# An antibody Fv against Veillonella NusB

The starting design was an antibody Fv modelled against helices and neighbouring loops of the transcription antitermination protein NusB from Veillonella.

Target sequence: MRTKKNRREARQYAFQLLFANEFHSDQVDVQFPEGDIPKDMDTEYAKSIVQGVLANQNTLDQQLQPFCKSRKVEHLDKVDRTILRLALWEMTNDRESLEPSIAINEAIQLAKVFGSDASYKLVNAILDAYNKSK

Starting design: VH: QLQLQESGPGLVKPSETLTLTCTVSGGSISSEIYYWVWIRQPPGKGLEWIGHILGGGSTDYNPSLKSRVTVSVDTSKNQFSLKLNSVAATDTALYYCARESLRRLDPGIDIWGQGTLVTVSS VL: QSALTQPASVSGSPGQSITISCTGTSSDIGGFDFVSWYQQHPGKAPELMIYKVSNRPSGVSDRFSGSKSGNTASLTISGLQAEDEADYYCSSYAGRFRWVFGGGTKLTVL

Co-folded model of the target and the binder:
Amino acid sequence: MRTKKNRREARQYAFQLLFANEFHSDQVDVQFPEGDIPKDMDTEYAKSIVQGVLANQNTLDQQLQPFCKSRKVEHLDKVDRTILRLALWEMTNDRESLEPSIAINEAIQLAKVFGSDASYKLVNAILDAYNKSK
Amino acid sequence: QLQLQESGPGLVKPSETLTLTCTVSGGSISSEIYYWVWIRQPPGKGLEWIGHILGGGSTDYNPSLKSRVTVSVDTSKNQFSLKLNSVAATDTALYYCARESLRRLDPGIDIWGQGTLVTVSS
Amino acid sequence: QSALTQPASVSGSPGQSITISCTGTSSDIGGFDFVSWYQQHPGKAPELMIYKVSNRPSGVSDRFSGSKSGNTASLTISGLQAEDEADYYCSSYAGRFRWVFGGGTKLTVL
Repeated sequence: MRTKKNRREARQYAFQLLFANEFHSDQVDVQFPEGDIPKDMDTEYAKSIVQGVLANQNTLDQQLQPFCKSRKVEHLDKVDRTILRLALWEMTNDRESLEPSIAINEAIQLAKVFGSDASYKLVNAILDAYNKSK
Repeated sequence: QLQLQESGPGLVKPSETLTLTCTVSGGSISSEIYYWVWIRQPPGKGLEWIGHILGGGSTDYNPSLKSRVTVSVDTSKNQFSLKLNSVAATDTALYYCARESLRRLDPGIDIWGQGTLVTVSS
Repeated sequence: QSALTQPASVSGSPGQSITISCTGTSSDIGGFDFVSWYQQHPGKAPELMIYKVSNRPSGVSDRFSGSKSGNTASLTISGLQAEDEADYYCSSYAGRFRWVFGGGTKLTVL
């Protein structure tokens, strides 16, 4: 019997929690829902993303800013910047960084599910530029 | 436990604005993981998704209704509301408020209000 | 016009299996695995029976199963019972946080 944890579902779930947090005026600890969680979703990975992005948000935004030259990160569409923060965290965190090409592909998938028609192109362009500057 | 109750007028005149309110009890509308949804069902017809709001802000609407619809939230009253401008007879329907859960990546509409009938008539 | 196409009605006898189809496009059913099915008895609010194509909420009988292929999702009810007589609606994610419903199918148990 194979045991697997679904990290793509974990990213989608983490995205939804981070996106919801954009609409609170106060800093709020994001709580994971109580009750049944799908057993194949990598819940610990989702928690690590949410905690890491929230704790490092200012740093992530500063790293993104040079590649958002036409506007400030704070003025980006909230879907787009949430995806960018999540992907950059995955690419750069000290504990378990993801291969950049994988992180960028997963960001594009989030943009296709949640974003506008232009979102995945913007997300791809920004993250690719960041990756090439390293 | 969590309950949703629609309220508003049962009768609205053509060209006026319909306003409905949904009161949430047994839980918080401010929860960051739930979407609060309006759905309608014309008499003898099927369900139509109107739109939803993420607690505190972001809205998405059915494109066919987008020009006339606004969904809003009042966290101090634990309520969310539907405003539909310029109503016509074709807006006569049973209106449901509902909750969409984030517990799964394909959130279903898991809690429904009882529905409130709105008739548009002179 | 509903965004998703369902047959207006289906019927079956107790103990049989029936399938209700729901056809959309590559922009909804074909593009995402976010299909739900709702059962609505007369005078009642709809109840979620299937989400994410094939998942059952707690308390929903395993006689209900869901699947999809291409742009068509299907609800199958096995071991048909009189209490299954209801209206059934499919729903699909349509991108950019939007949802669409099918037109509904009346199931009659003979």

Numbering runs sequentially along each chain. Binder residues carry the prefix VH or VL, and all others belong to NusB.

VH CDR-H3 lay across E9, Y13 and Q16 and reached the loop around P33, while CDR-H1 met L17, H24 and P33, and CDR-H2 covered F19, A20 and F23. VL F32, VL F34 and VL Y93 gathered around V113, and VL F97 sat among F15, F19, V79 and F114.

All structures and outcomes here were computed, with no affinity measured. Each variant was compared with the baseline, the best design up to that point.

## CDR-H3, from base to tip

VH D110G removed an aspartate at the base of CDR-H3 that had no consistent contact with NusB. Predicted affinity fell steeply, and the variant could not be placed reliably on the target. Contacts did not explain this, though the aspartate may have supported a loop shape that flexible glycine could not hold.

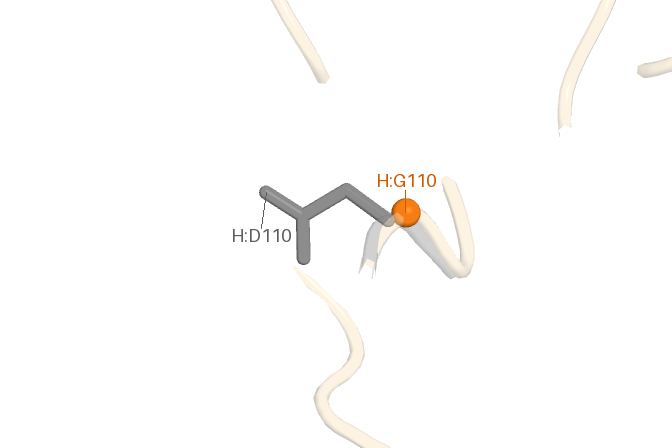
VH D110G is overlaid on the earlier pose, with the old side chain gray and the new residue orange; target residues, blue in close-ups, are too distant to appear. These views use one predicted model apiece and draw its polar contacts as dashes; the description keeps to bonds found in a majority of the models.

VH R104L replaced an arginine at the loop's tip that only grazed D36 and P38. The variant came out ahead in the prediction and became the baseline. The leucine lightly brushed Q12 and Q16, too little to explain the gain, although a compact, uncharged side chain may have been easier to accommodate beside this helix.

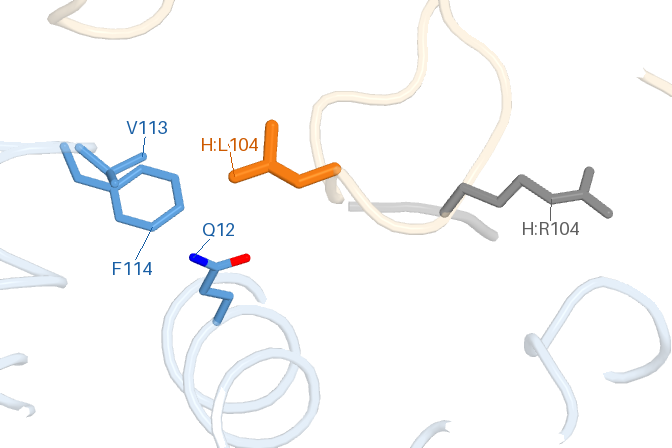
VH R104L is shown with target Q12, V113 and F114, the old binder overlaid on the new pose.

## The hydrophobic face around F19 and F114

In CDR-L3, VL F97M exchanged the ring lying against F19, V79 and F114 for a flexible thioether. Predicted binding was greatly reduced, and no dependable pose emerged. Since methionine is also hydrophobic, this largely aromatic cluster probably required the flat, rigid shape of phenylalanine.

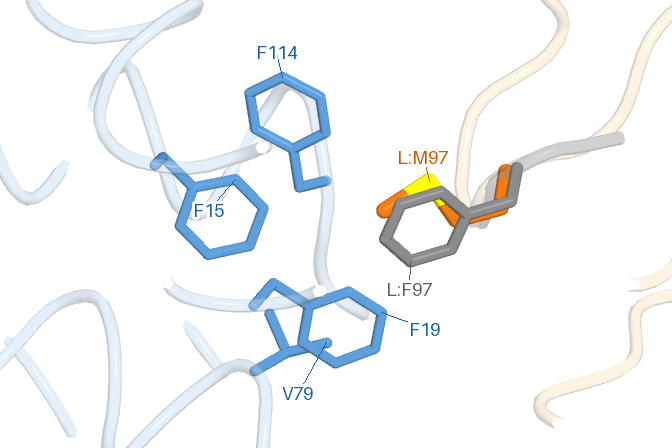
VL F97M is shown among target F15, F19, V79 and F114.

VH L54A cut a CDR-H2 leucine resting on A20 back to a methyl group. The calculation strongly disfavored it and left the binding geometry uncertain. Because A20 is so small, the binder presumably had to supply the bulk that filled this space.

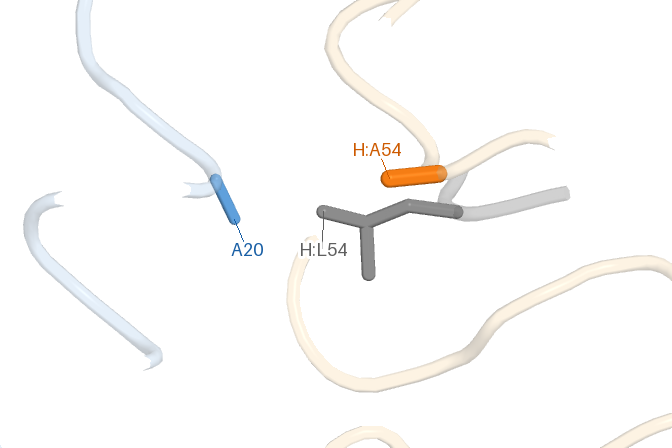
VH L54A is shown beside target A20.

VH R103L replaced a CDR-H3 arginine that lay against Y13 in the baseline. Predicted affinity rose, and the edit was carried forward. The leucine contacted F114 and its backbone hydrogen-bonded to Q16, while VH L105 lost contact with P38. The new hydrophobic contact and hydrogen bond apparently outweighed what was given up.

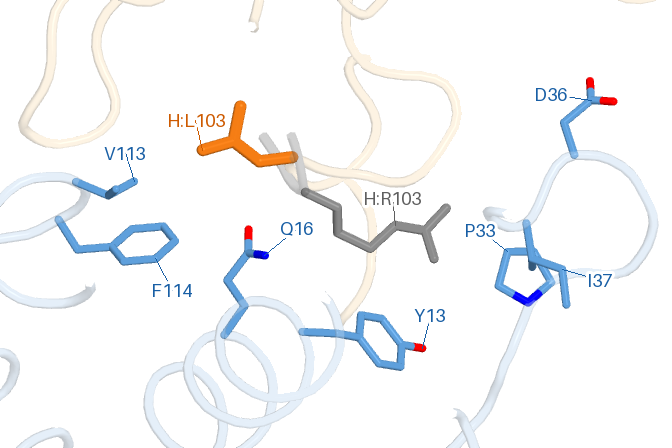
VH R103L is shown with nearby target residues, including Y13, Q16 and F114.

VH S58I put a branched hydrocarbon in place of the CDR-H2 serine touching F23. This variant came out behind in the prediction. Isoleucine reached F19 and A20 as well as F23, but VL F97 lost its contact with V79. The extra bulk may have shifted the Fv enough to loosen a more valuable fit nearby.

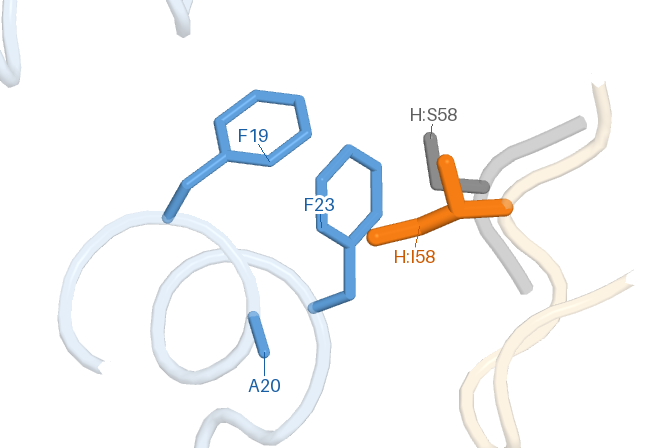
VH S58I is shown against target F19, A20 and F23.

## The flanks at Y13, V113 and F23

VH L105T shortened a CDR-H3 leucine that leaned on Y13 and I37, and introduced a hydroxyl. The edit was expected to reduce affinity sharply. Threonine met E9 instead, and its neighbours rearranged: VH L103 traded F114 and its Q16 hydrogen bond for Y13, and VH L104 lost a contact with E9. A new backbone hydrogen bond from VH L102 to Q16 and a contact between VH L54 and F23 did not compensate. The leucine seemed to help position the whole loop.

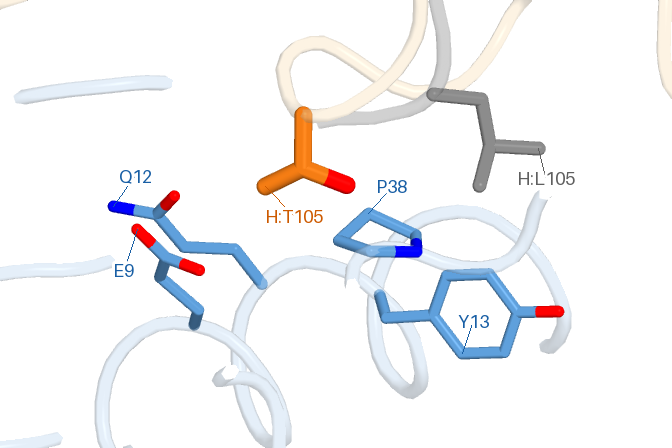
VH L105T is shown with target E9, Q12, Y13 and P38, the old binder overlaid on the new pose.

VL F32T removed a CDR-L1 ring that covered V113. The variant finished far behind in the prediction, without a well-defined pose. Threonine was probably too short and polar to shield the valine as the broad phenyl ring had.

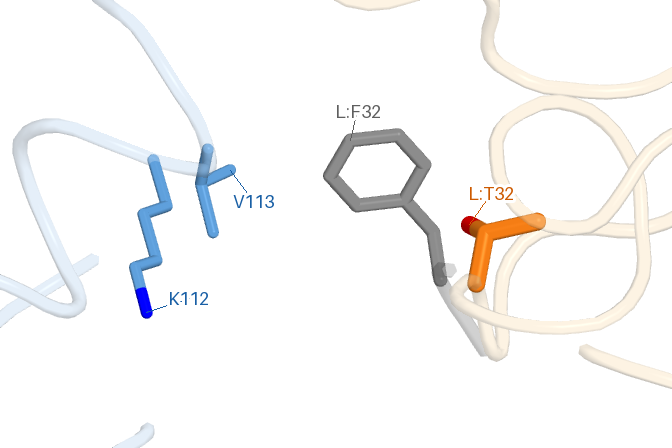
VL F32T is shown near target K112 and V113.

VH Y34P changed a CDR-H1 tyrosine with no lasting hold on the target. Predicted binding was reduced. Proline made no regular contact either, so the cause was probably indirect, such as lost packing within the Fv or a constrained backbone next to VH I33.

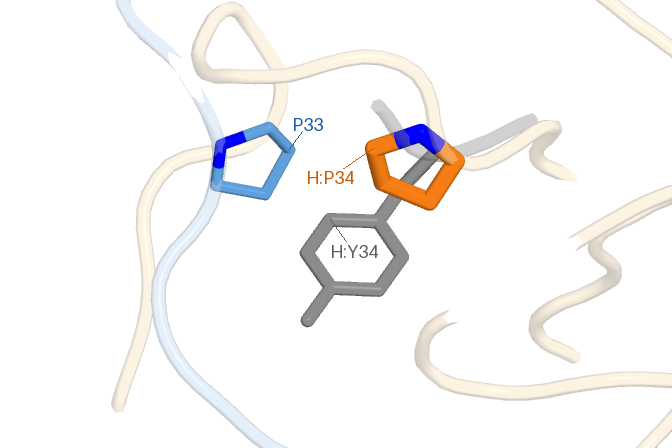
VH Y34P is shown near target P33.

VH S58V replaced the serine beside F23 with a side chain one carbon smaller than isoleucine. It was disfavored by the calculation, although valine kept F23 and added F19. Both β-branched replacements thus gained contacts without benefit, suggesting that this position suited something small or polar.

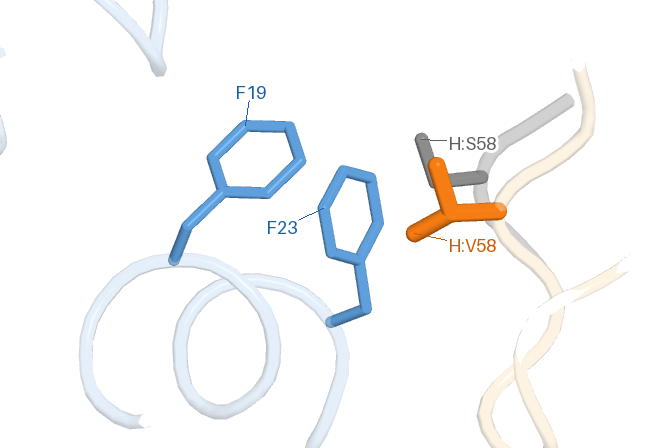
VH S58V is shown against target F19 and F23.

## The target's loops and the helix bearing Q16

VL R96L replaced a CDR-L3 arginine that lay along G115 and S116 and shared a backbone-to-backbone hydrogen bond with V113. Predicted affinity fell. Leucine retained both loop contacts, but the hydrogen bond disappeared. The edit may have nudged the main chain, and glycine and serine offered little hydrophobic surface in return.

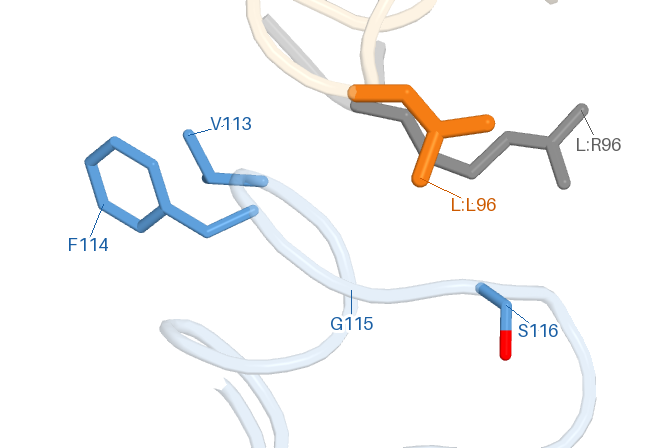
VL R96L is shown with target V113, F114, G115 and S116.

VH D106E lengthened a CDR-H3 acid that was in marginal contact with D36. Predicted binding was essentially unchanged, so the baseline kept aspartate. Glutamate formed a main-chain hydrogen bond with the backbone of D36. That bond required no particular side chain, and the charge was conserved, which may explain the tolerance.

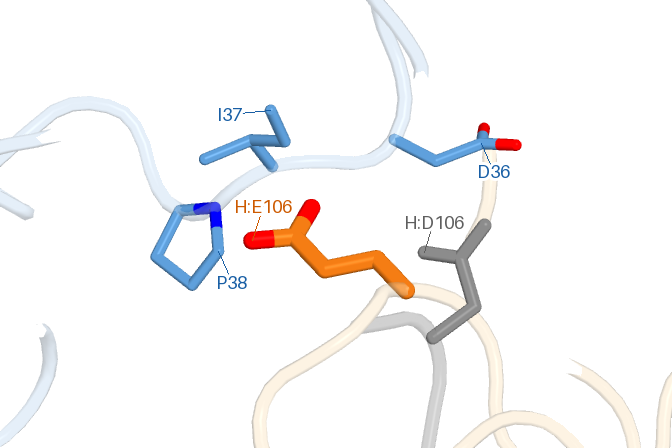
VH D106E is shown beside target D36, I37 and P38.

VH L102Q introduced an amide where a CDR-H3 leucine had contacted Y13 and Q16. The prediction put this variant far behind the baseline. Glutamine stayed against Q16 but lost Y13. A likely cost was taking a polar group out of water without giving it a hydrogen-bond partner on the target.

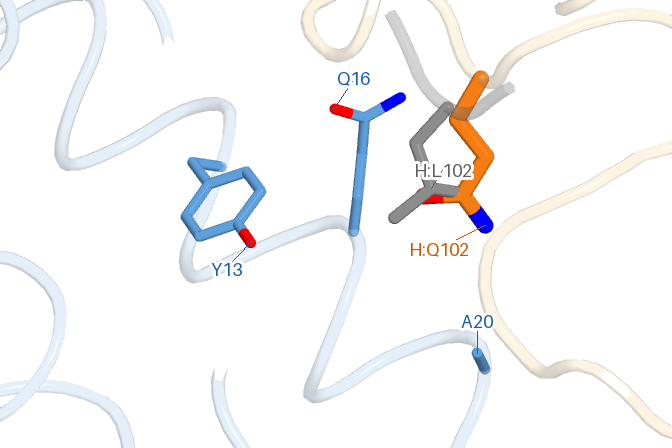
VH L102Q is shown with target Y13, Q16 and A20.

VL G95L added a bulky side chain to a CDR-L3 glycine that just skimmed V113. Predicted affinity dropped heavily, and the complex had no trustworthy pose. Leucine may have crowded the residues around V113, or the loop may have needed backbone angles accessible mainly to glycine.

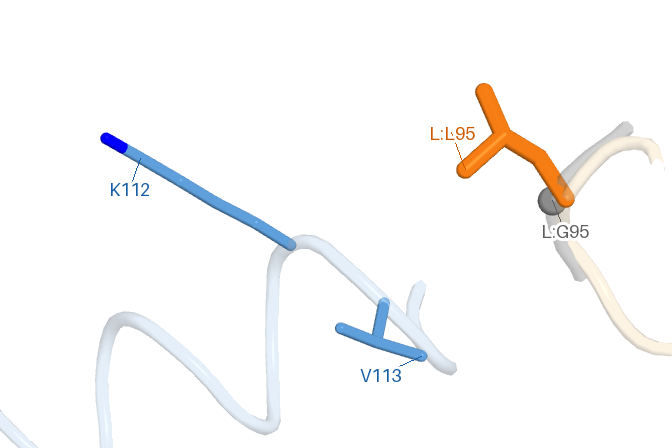
VL G95L is shown near target K112 and V113.

VH L102Y swapped the leucine against Y13 and Q16 for a phenol ring. The calculation disfavored it, though less severely than glutamine. Tyrosine contacted Q16 and hydrogen-bonded to its backbone, but also lost Y13. The ring and hydrogen bond perhaps offset part of the cost at a position best suited to an aliphatic side chain.

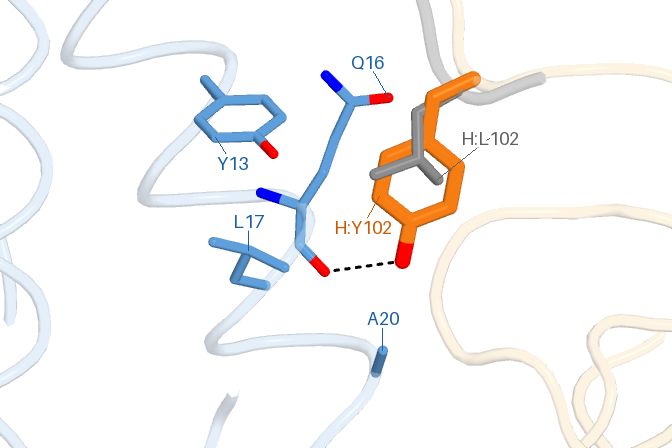
VH L102Y is shown with target Y13, Q16, L17 and A20.

VH E32S replaced a CDR-H1 glutamate lying against A20 with a small, neutral residue. Predicted binding was improved, and the edit was retained. Serine scarcely reached A20, so added contact was not the explanation. More plausibly, the edit removed the cost of holding a charge against a nonpolar surface.

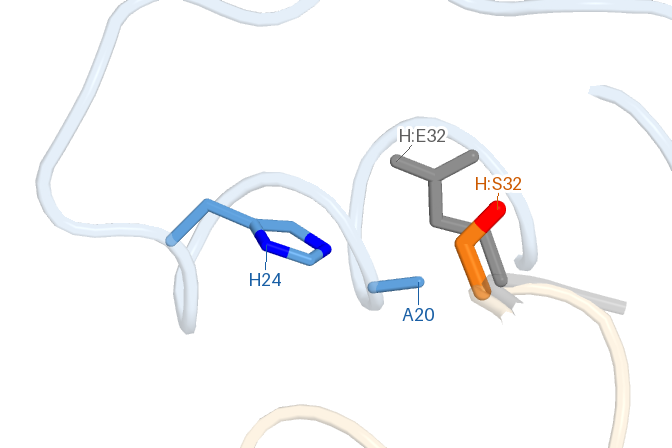
VH E32S is shown near target A20 and H24.

## The interface as a whole

The best design combined VH E32S, VH R103L and VH R104L. It came out far ahead of the start in the prediction, with a confidently modelled interface.

Final design: VH: QLQLQESGPGLVKPSETLTLTCTVSGGSISSSIYYWVWIRQPPGKGLEWIGHILGGGSTDYNPSLKSRVTVSVDTSKNQFSLKLNSVAATDTALYYCARESLLLLDPGIDIWGQGTLVTVSS VL: QSALTQPASVSGSPGQSITISCTGTSSDIGGFDFVSWYQQHPGKAPELMIYKVSNRPSGVSDRFSGSKSGNTASLTISGLQAEDEADYYCSSYAGRFRWVFGGGTKLTVL

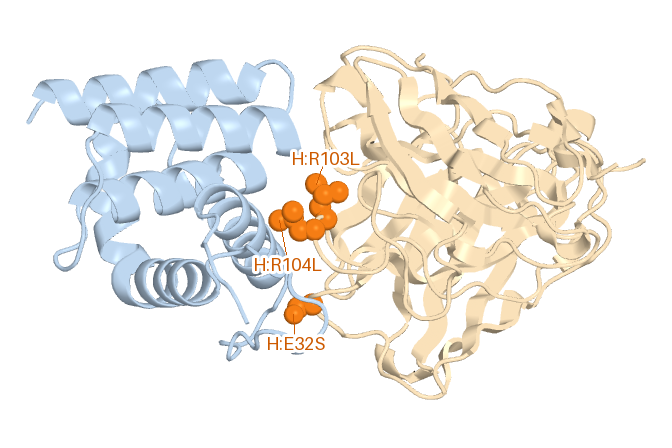
The final complex is shown with NusB pale blue, the Fv pale orange and the side chains that differ from the start as orange spheres.

The predictions favored a run of leucines in CDR-H3. In the final model, VH L102 met Q16, VH L103 contacted F114 and bonded to Q16 through its backbone, VH L104 lay against E9, Q12 and Y13, and VH L105 joined Y13 to P33. Around them, the calculation preferred aromatic rings at VL F97, among F15, F19, V79 and F114, and at VL F32, over V113. It also preferred leucine's bulk at VH 54 opposite A20, small serines at VH 32 and VH 58, and arginine at VL 96 beside S116.

The changes to avoid, by the same predictions, were charged or polar side chains within the leucine run, loss of those rings or of VH L54, and branched bulk at VH 58 or VL G95. VH D110 and VH Y34 were best kept despite lacking steady target contacts, probably because they supported the binding loops.